The target was a STAS/SEC14 domain-containing protein from Thalassomonas.

Target sequence: MPYFCTWEAKGVYLRFSGVVTLAEVTESDDAMYEDPRFADIDYFIWDASKVTSLSLSDTQVDITAVRDMRVSLKKDRLKCAFIATEQRLIKQLEQYLEKTKALKICWQMALFQDIDRARQWLSE

Starting minibinder sequence: DRERRERRLERAEEYLERIREAFQNGDPEEASELIERFLEAVEELFGGDEGSAIYRFLYSRLLDAIDEFRRR

Predicted starting complex, target first:
């Protein structure tokens, strides 16, 4: 499924729907990381409120986390808000967050069930 | 094919040692570049299911290197 991306004054809003593939995660991450504006953002929002599942193997999630860790070596401050409502997806995202902790990614990461809670957290 | 996989495994392990050294030298630009090369080498190993087991071994070694660096 295609994704939607909007650049905000100090952040990025990404929205996915349906079943998310590795290609979509890779393409959206690369587009954001390679954009000159990325150096200036304080946060990103990964809105998966309309997503039913991630079509990624455990190994593919590991690779994604290592890619994020590589970026975090050069971008040392970022707040990452993930939004999910489907319980199986929440579990998949929690597994991803555990991998980012194991990789000691310096970014602040949190999972929310709605965008208002995410936006409130990002303002803190 | 077996020789090709062994060379790629050796190359991935060489990148892991260089990543460890870059962390110890406090060189995040070098570490980031080496991690990219590590991922490229590992991606070539994923051509079959056996790549997942090899990846997990190499991933655990990467975690060890990161843990040593972050302890400082």
């Amino acid at each position: 499924m295609p994704y939607f991306c909007t650049w905000e004054a100090k952040g990025v809003y990404l929205r996915f729907s349906g079943v998310v593939t590795l290609a979509e995660v890779t393409e959206s991450d690369d587009a954001m990381y390679e954009d000159p504006r990325f150096a200036d953002i304080d946060y990103f929002i990964w809105d998966a409120s309309k997503v039913t599942s991630l079509s990624l193997s455990d190994t593919q999630v590991d690779i994604t986390a290592v890619r994020d860790m590589r970026v975090s070596l050069k971008k040392d401050r970022l707040k990452c808000a993930f939004i999910a409502t489907e319980q199986r997806l929440i579990k998949q995202l929690e597994q991803y967050l555990e991998k980012t902790k194991a990789l000691k990614i310096c970014w602040q990461m949190a999972l929310f069930q709605d965008i208002d809670r995410a936006r409130q957290w990002l303002s803190e | 094919d077996r020789e090709r996989r062994e060379r790629r495994l050796e190359r991935a392990e060489e990148y892991l040692e260089r990543i460890r050294e870059a962390f110890q030298n406090g060189d995040p630009e070098e570490a980031s570049e080496l991690i990219e090369r590590f991922l490229e080498a590992v991606e070539e190993l994923f051509g079959g299911d056996e790549g997942s087991a090899i990846y997990r071994f190499l991933y655990s070694r990467l975690l060890d290197a990161i843990d040593e660096f972050r302890r400082r």

All structures and substitution effects described here were predicted by computation, and none was measured experimentally.

## Design 1

P28→L/S32→Q, in the binder's second helix, gave a large predicted gain. S32 had touched only target K74, whereas the longer glutamine lay against target R70, L73 and K74. Its side chain hydrogen-bonded to the backbone of R70, and its own backbone formed another hydrogen bond with that residue. L28 only grazed target L73, where proline had packed. Binder E36 also gained a salt bridge to target R67, and binder Y55 a hydrogen bond to target D62. The contacts suggested that Q32 mattered more, although neither substitution was tested alone. This became the working design.

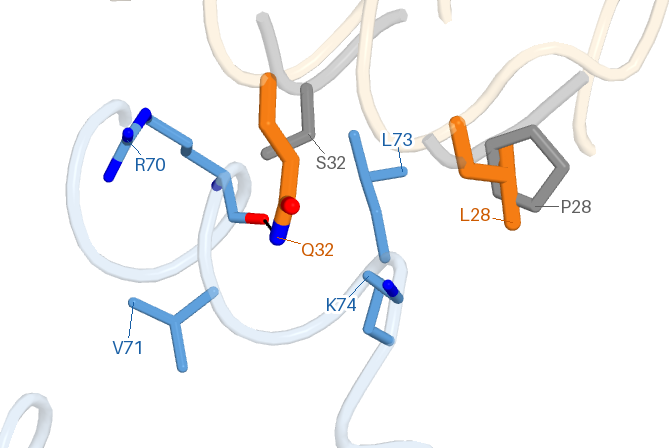
S32→Q and P28→L near target R70, V71, L73 and K74, with old side chains in gray, new ones in orange and target residues in blue. The close-ups each come from a single predicted structure, whose polar contacts are dashed; the description keeps to bonds found in a majority of the models.

## Design 2

L28→K/I66→M/D67→Y was strongly disfavored by the calculation, and no reliable complex was obtained. In the binder's third helix, I66 had packed against target M69, L103 and K104, and D67 had formed a salt bridge with K104. Tyrosine could not supply that charge, and lysine at position 28 may have suited nearby target L73 poorly, but the cause remained unresolved. The working design was unchanged.

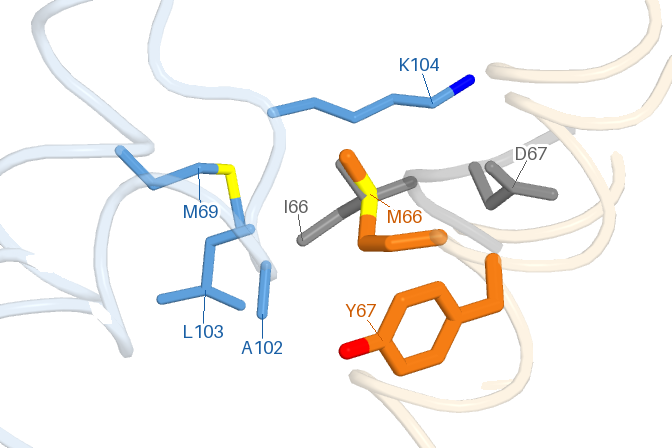
I66→M and D67→Y with target M69, A102, L103 and K104.

## Design 3

F23→L/Y59→M/R70→K was predicted to be harmful and was discarded. In the first helix, L23 preserved the contact with target L73. In the third, Y59 had covered target D62 and V66, whereas methionine only brushed V66, suggesting that the broad ring fitted better. Binder K70 retained arginine's packing and hydrogen bond with target K104 but lost a hydrogen bond to target S72. The bond from the binder's Q32 backbone to target R70 also disappeared.

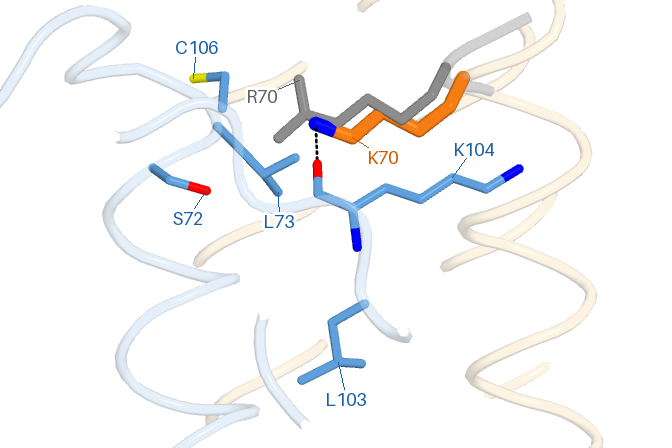
Binder R70→K with target S72, L73, L103, K104 and C106.

## Design 4

E29→Q/I66→L produced a predicted loss and was not retained. Neutralizing position 29 in the second helix reduced a salt bridge with target K74 to a hydrogen bond. L66 still met target M69 and L103 but, unlike isoleucine, missed K104. Hydrogen bonds from the binder's Q32 backbone and Y55 were also lost. Either the missing charge or the altered branching could have been responsible.

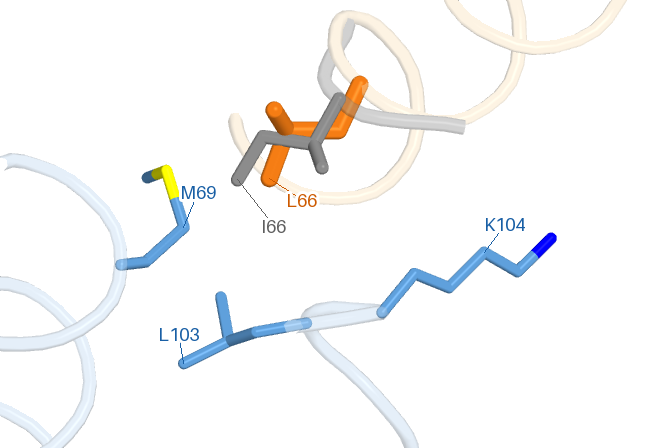
I66→L with target M69, L103 and K104.

## Design 5

The single substitution E29→D was predicted to be helpful. Aspartate kept the salt bridge to target K74, and farther along the same helix binder E43 gained contact with target I63. The shorter side chain may have held the charge pair with less flexibility or allowed the helix to settle differently, although the contacts did not establish this. D29 was carried into the working design.

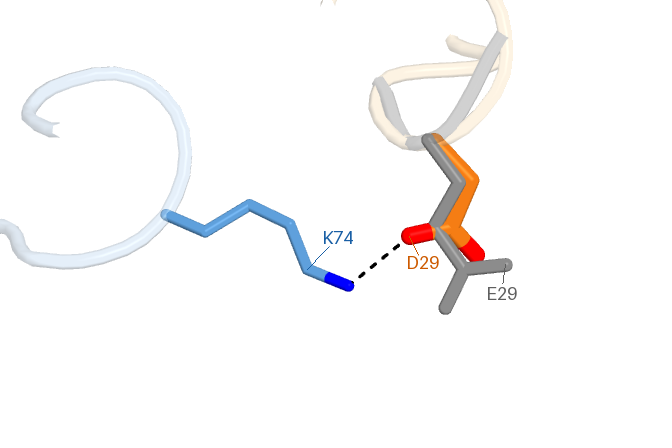
E29→D with target K74.

## Design 6

E50→D/L62→F, in the third helix, was predicted to be harmless but brought no gain. L62 had contacted only target V66, and the larger phenylalanine extended to M69 and L103 on the same hydrophobic surface. However, D50 lost the contacts that glutamate had made with target S57 and T59, while binder I35 and Y59 lost contact with target M69 and V66, respectively. These changes may have cancelled out. The working design remained Design 5.

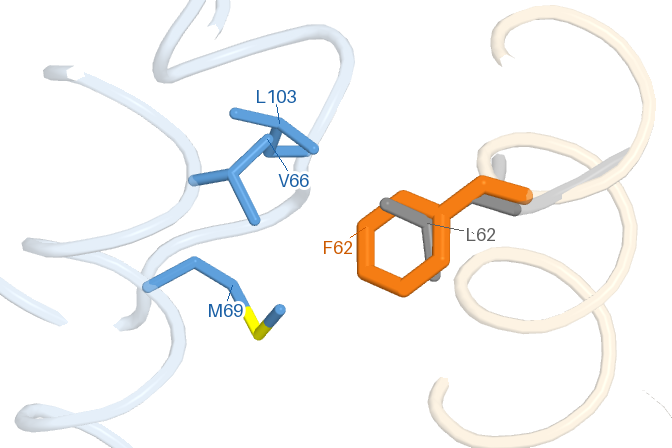
L62→F with target V66, M69 and L103.

## Design 7

The calculation favored L39→V/F46→E/L62→F. F62 again spanned target V66, M69 and L103, and binder Y59 again lost V66, but this time binder E50 was preserved. In the second helix, the smaller V39 kept target V66 and gave up R67. Position 46, in a loop, made no persistent target contact as either phenylalanine or glutamate. Broader nonpolar packing by F62 was a plausible contributor, but its benefit was not isolated. All three substitutions entered the working design.

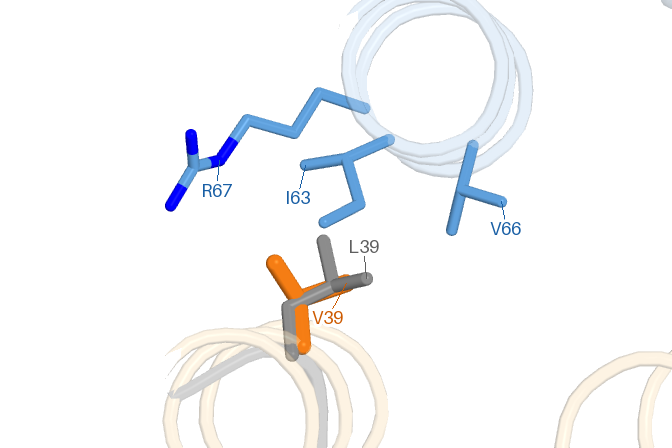
L39→V with target I63, V66 and R67.

## Design 8

A large predicted loss followed Y59→A/F62→V. Y59 had rested against target D62, and F62 against target V66, M69 and L103; neither small replacement maintained contact. Binder Y55 also lost its packing on target T59 and its hydrogen bond to D62. Removing both rings probably left the third helix without enough bulk to meet the target surface. The pair was dropped.

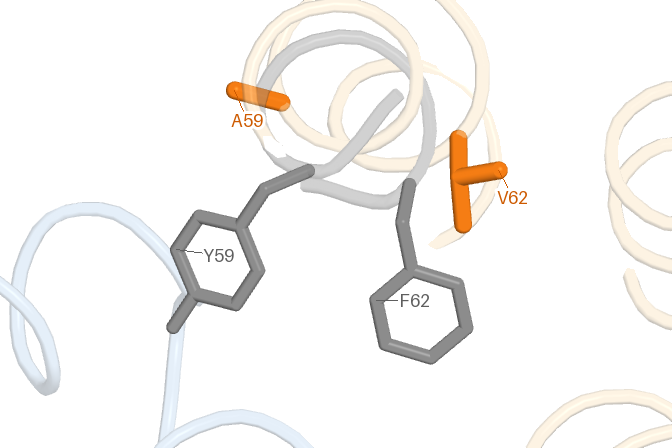
F62→V and Y59→A, with the old binder laid onto the new pose and no target residue close enough to be drawn.

## Design 9

E36→D/V39→Y/Y55→N was predicted to be very harmful, leaving the binder's placement uncertain. E36 had paired with target R67 and packed on R70, V39 had met target V66, and Y55 had contacted target T59 and D62. Aspartate may have been too short to reach the arginines, tyrosine too bulky at position 39, or asparagine too small to replace the ring at position 55. None was kept.

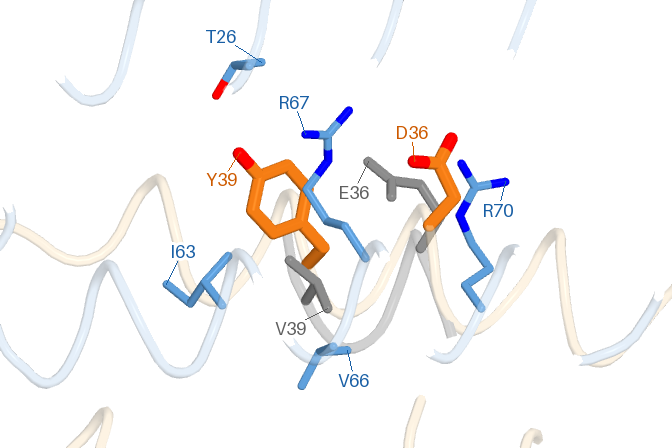
V39→Y and E36→D with target T26, I63, V66, R67 and R70.

## Design 10

The calculation strongly disfavored L63→F/R70→E, in the third helix, and gave no dependable binding arrangement. L63 had packed against target L103, where a rigid ring may have been hard to accommodate. Binder R70 had lain along target K104 and hydrogen-bonded to its backbone, a bond that a charged glutamate side chain could not donate. The two effects could not be separated, and the working design was unchanged.

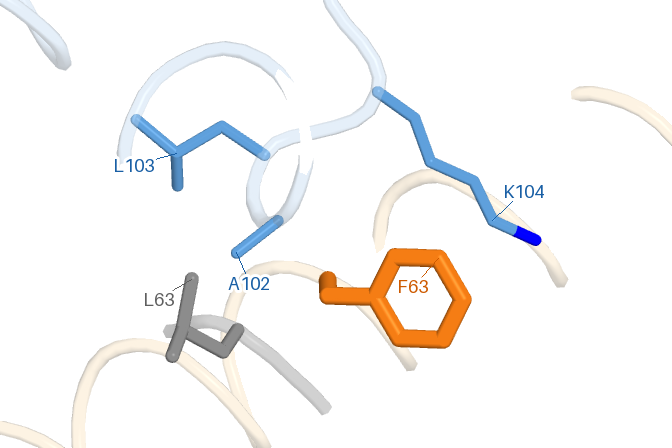
L63→F with target A102, L103 and K104.

## Design 11

E36→D/L63→P resulted in a large predicted loss and was set aside. No trustworthy complex emerged. Proline lacks the backbone NH needed within a helix, so it probably distorted the third helix where leucine had met target L103. Shortening E36 may again have compromised its contacts with target R67 and R70, although this substitution was never examined alone.

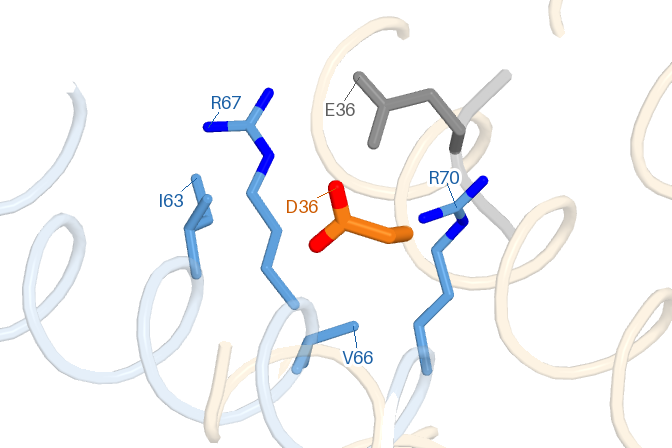
E36→D with target I63, V66, R67 and R70, shown with the variant laid onto the earlier design's pose.

## Design 12

I35→V/I66→R was strongly disfavored by the calculation. V35, in the second helix, still packed on target M69 and R70. R66 retained contact with target M69, L103 and K104 and added hydrogen bonds to the backbones of the last two. Other contacts appeared, including a salt bridge from binder E36 to target R70, while the Q32 backbone bond was lost. The contacts therefore did not explain the outcome. One possibility was the cost of placing a positive charge against nonpolar side chains and beside a lysine. Both isoleucines stayed in the working design.

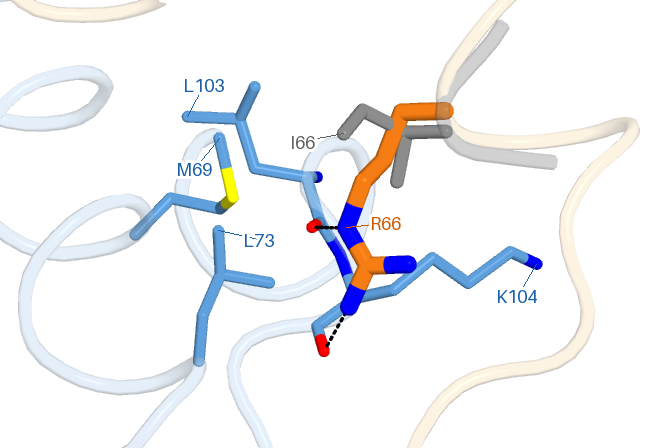
I66→R with target M69, L73, L103 and K104.

## Design 13

D29→I/L63→F was predicted to be severely harmful, with no well-defined complex, and was discarded. Isoleucine could not replace the salt bridge from D29 to target K74, and phenylalanine again took the place of the leucine against target L103. L63→F was shared with Design 10, which suggested a poor fit, but both designs also changed a charged contact residue.

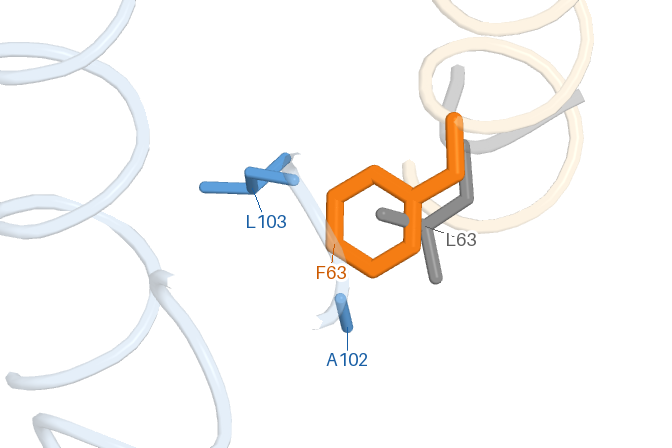
L63→F with target A102 and L103.

## Design 14

Y55→F/R70→Y, toward opposite ends of the third helix, yielded a predicted gain. Without the hydroxyl, F55 lost the hydrogen bond to target D62 but kept packing on T59 and D62 and added I63. Binder Y70 still lay against target K104, though without arginine's backbone hydrogen bond. Elsewhere, binder R56 gained a salt bridge to target D62, and V39 and Y59 regained target R67 and V66, respectively; F62 lost target M69. Better nonpolar packing and removal of a positive charge beside K104 may have outweighed the lost bonds. Both substitutions joined the working design.

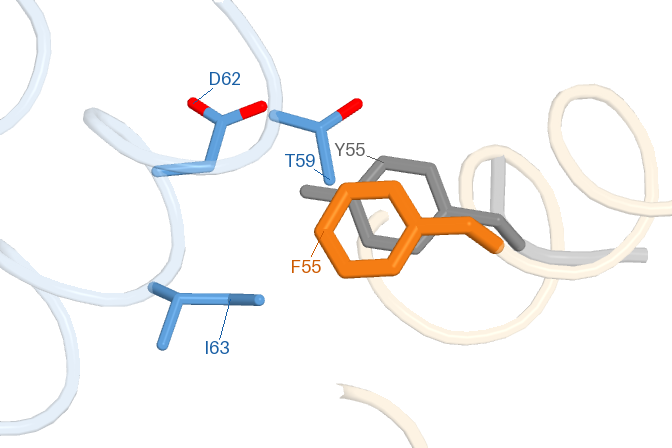
Y55→F with target T59, D62 and I63.

## Design 15

F62→L/L63→Y caused a large predicted loss and was not adopted. L62 kept target V66 but no longer reached L103. Y63 packed on target A102 and L103, as leucine had, and added a hydrogen bond to target D62. At the same time, D62 lost both its salt bridge with binder R56 and its contact with binder F55. Tyrosine may have displaced these partners, consistent with the poor results of the other designs with a ring at position 63, but the smaller residue at position 62 could also have contributed.

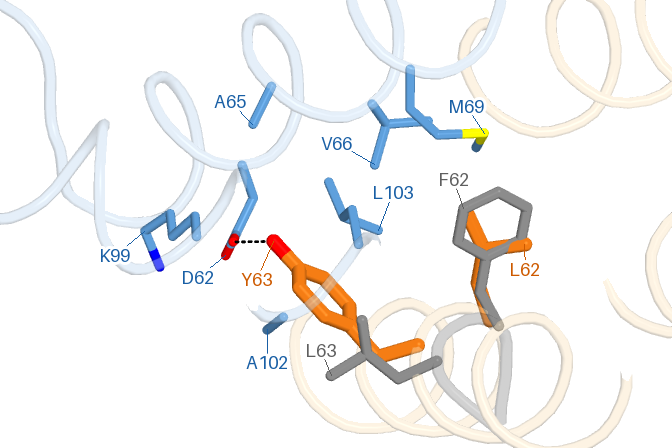
L63→Y and F62→L with target D62, A65, V66, M69, K99, A102 and L103.

## Design 16

V39→I/E44→R was predicted to be essentially neutral. Isoleucine packed against target V66 and R67 as valine had, suggesting room for an extra methylene group without any benefit. Loop position 44 had no stable target contact with either charge, and binder E46 lost contact with target T59. The working design was left as it was.

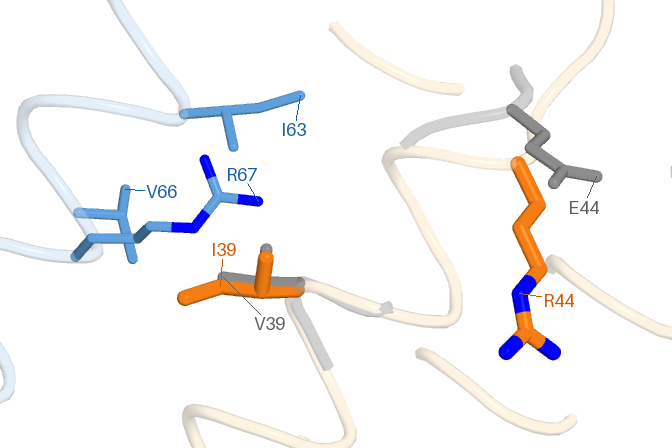
V39→I and E44→R with target I63, V66 and R67.

## Final design and target preferences

Design 14 was the best overall, with a confidently modelled interface and a large predicted gain over the start. It carried P28→L/E29→D/S32→Q/L39→V/F46→E/Y55→F/L62→F/R70→Y.

Final sequence: DRERRERRLERAEEYLERIREAFQNGDLDEAQELIERFVEAVEELEGGDEGSAIFRFLYSRFLDAIDEFYRR

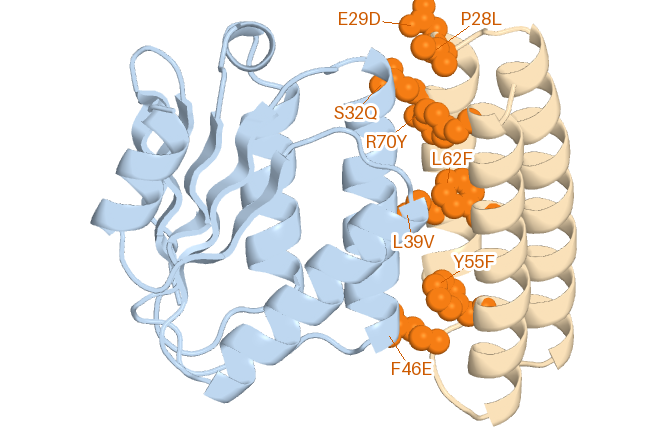
The final complex, with the target in pale blue, the binder in pale orange and side chains that differ from the start as orange spheres.

The predictions favored a largely nonpolar face on the binder's third helix. Rings at positions 55, 59 and 62 covered target T59, D62, I63, V66 and L103. Aliphatic L63 and I66 met target M69, A102, L103 and K104, and binder Y70 lay against K104. From the other helices, binder F23 packed on target L73, I35 on target R70, and valine or isoleucine at position 39 on target V66 and R67.

Around this core, the favored design matched the target's charges. Binder D29 paired with target K74, E36 with R70, E43 with R67, and R56 with D62, while binder Q32 hydrogen-bonded to target R70. Only the preference for aspartate over glutamate at position 29 was demonstrated by a single substitution.

The calculations argued against small residues at binder positions 55, 59 and 62, a ring or proline at 63, and replacement of I66. They also argued against losing the acid at 29, shortening E36 or placing tyrosine at 39. These cautions all came from combined substitutions. Additional hydrogen bonds did not guarantee higher predicted affinity, and side-chain shape and charge appeared to be better guides.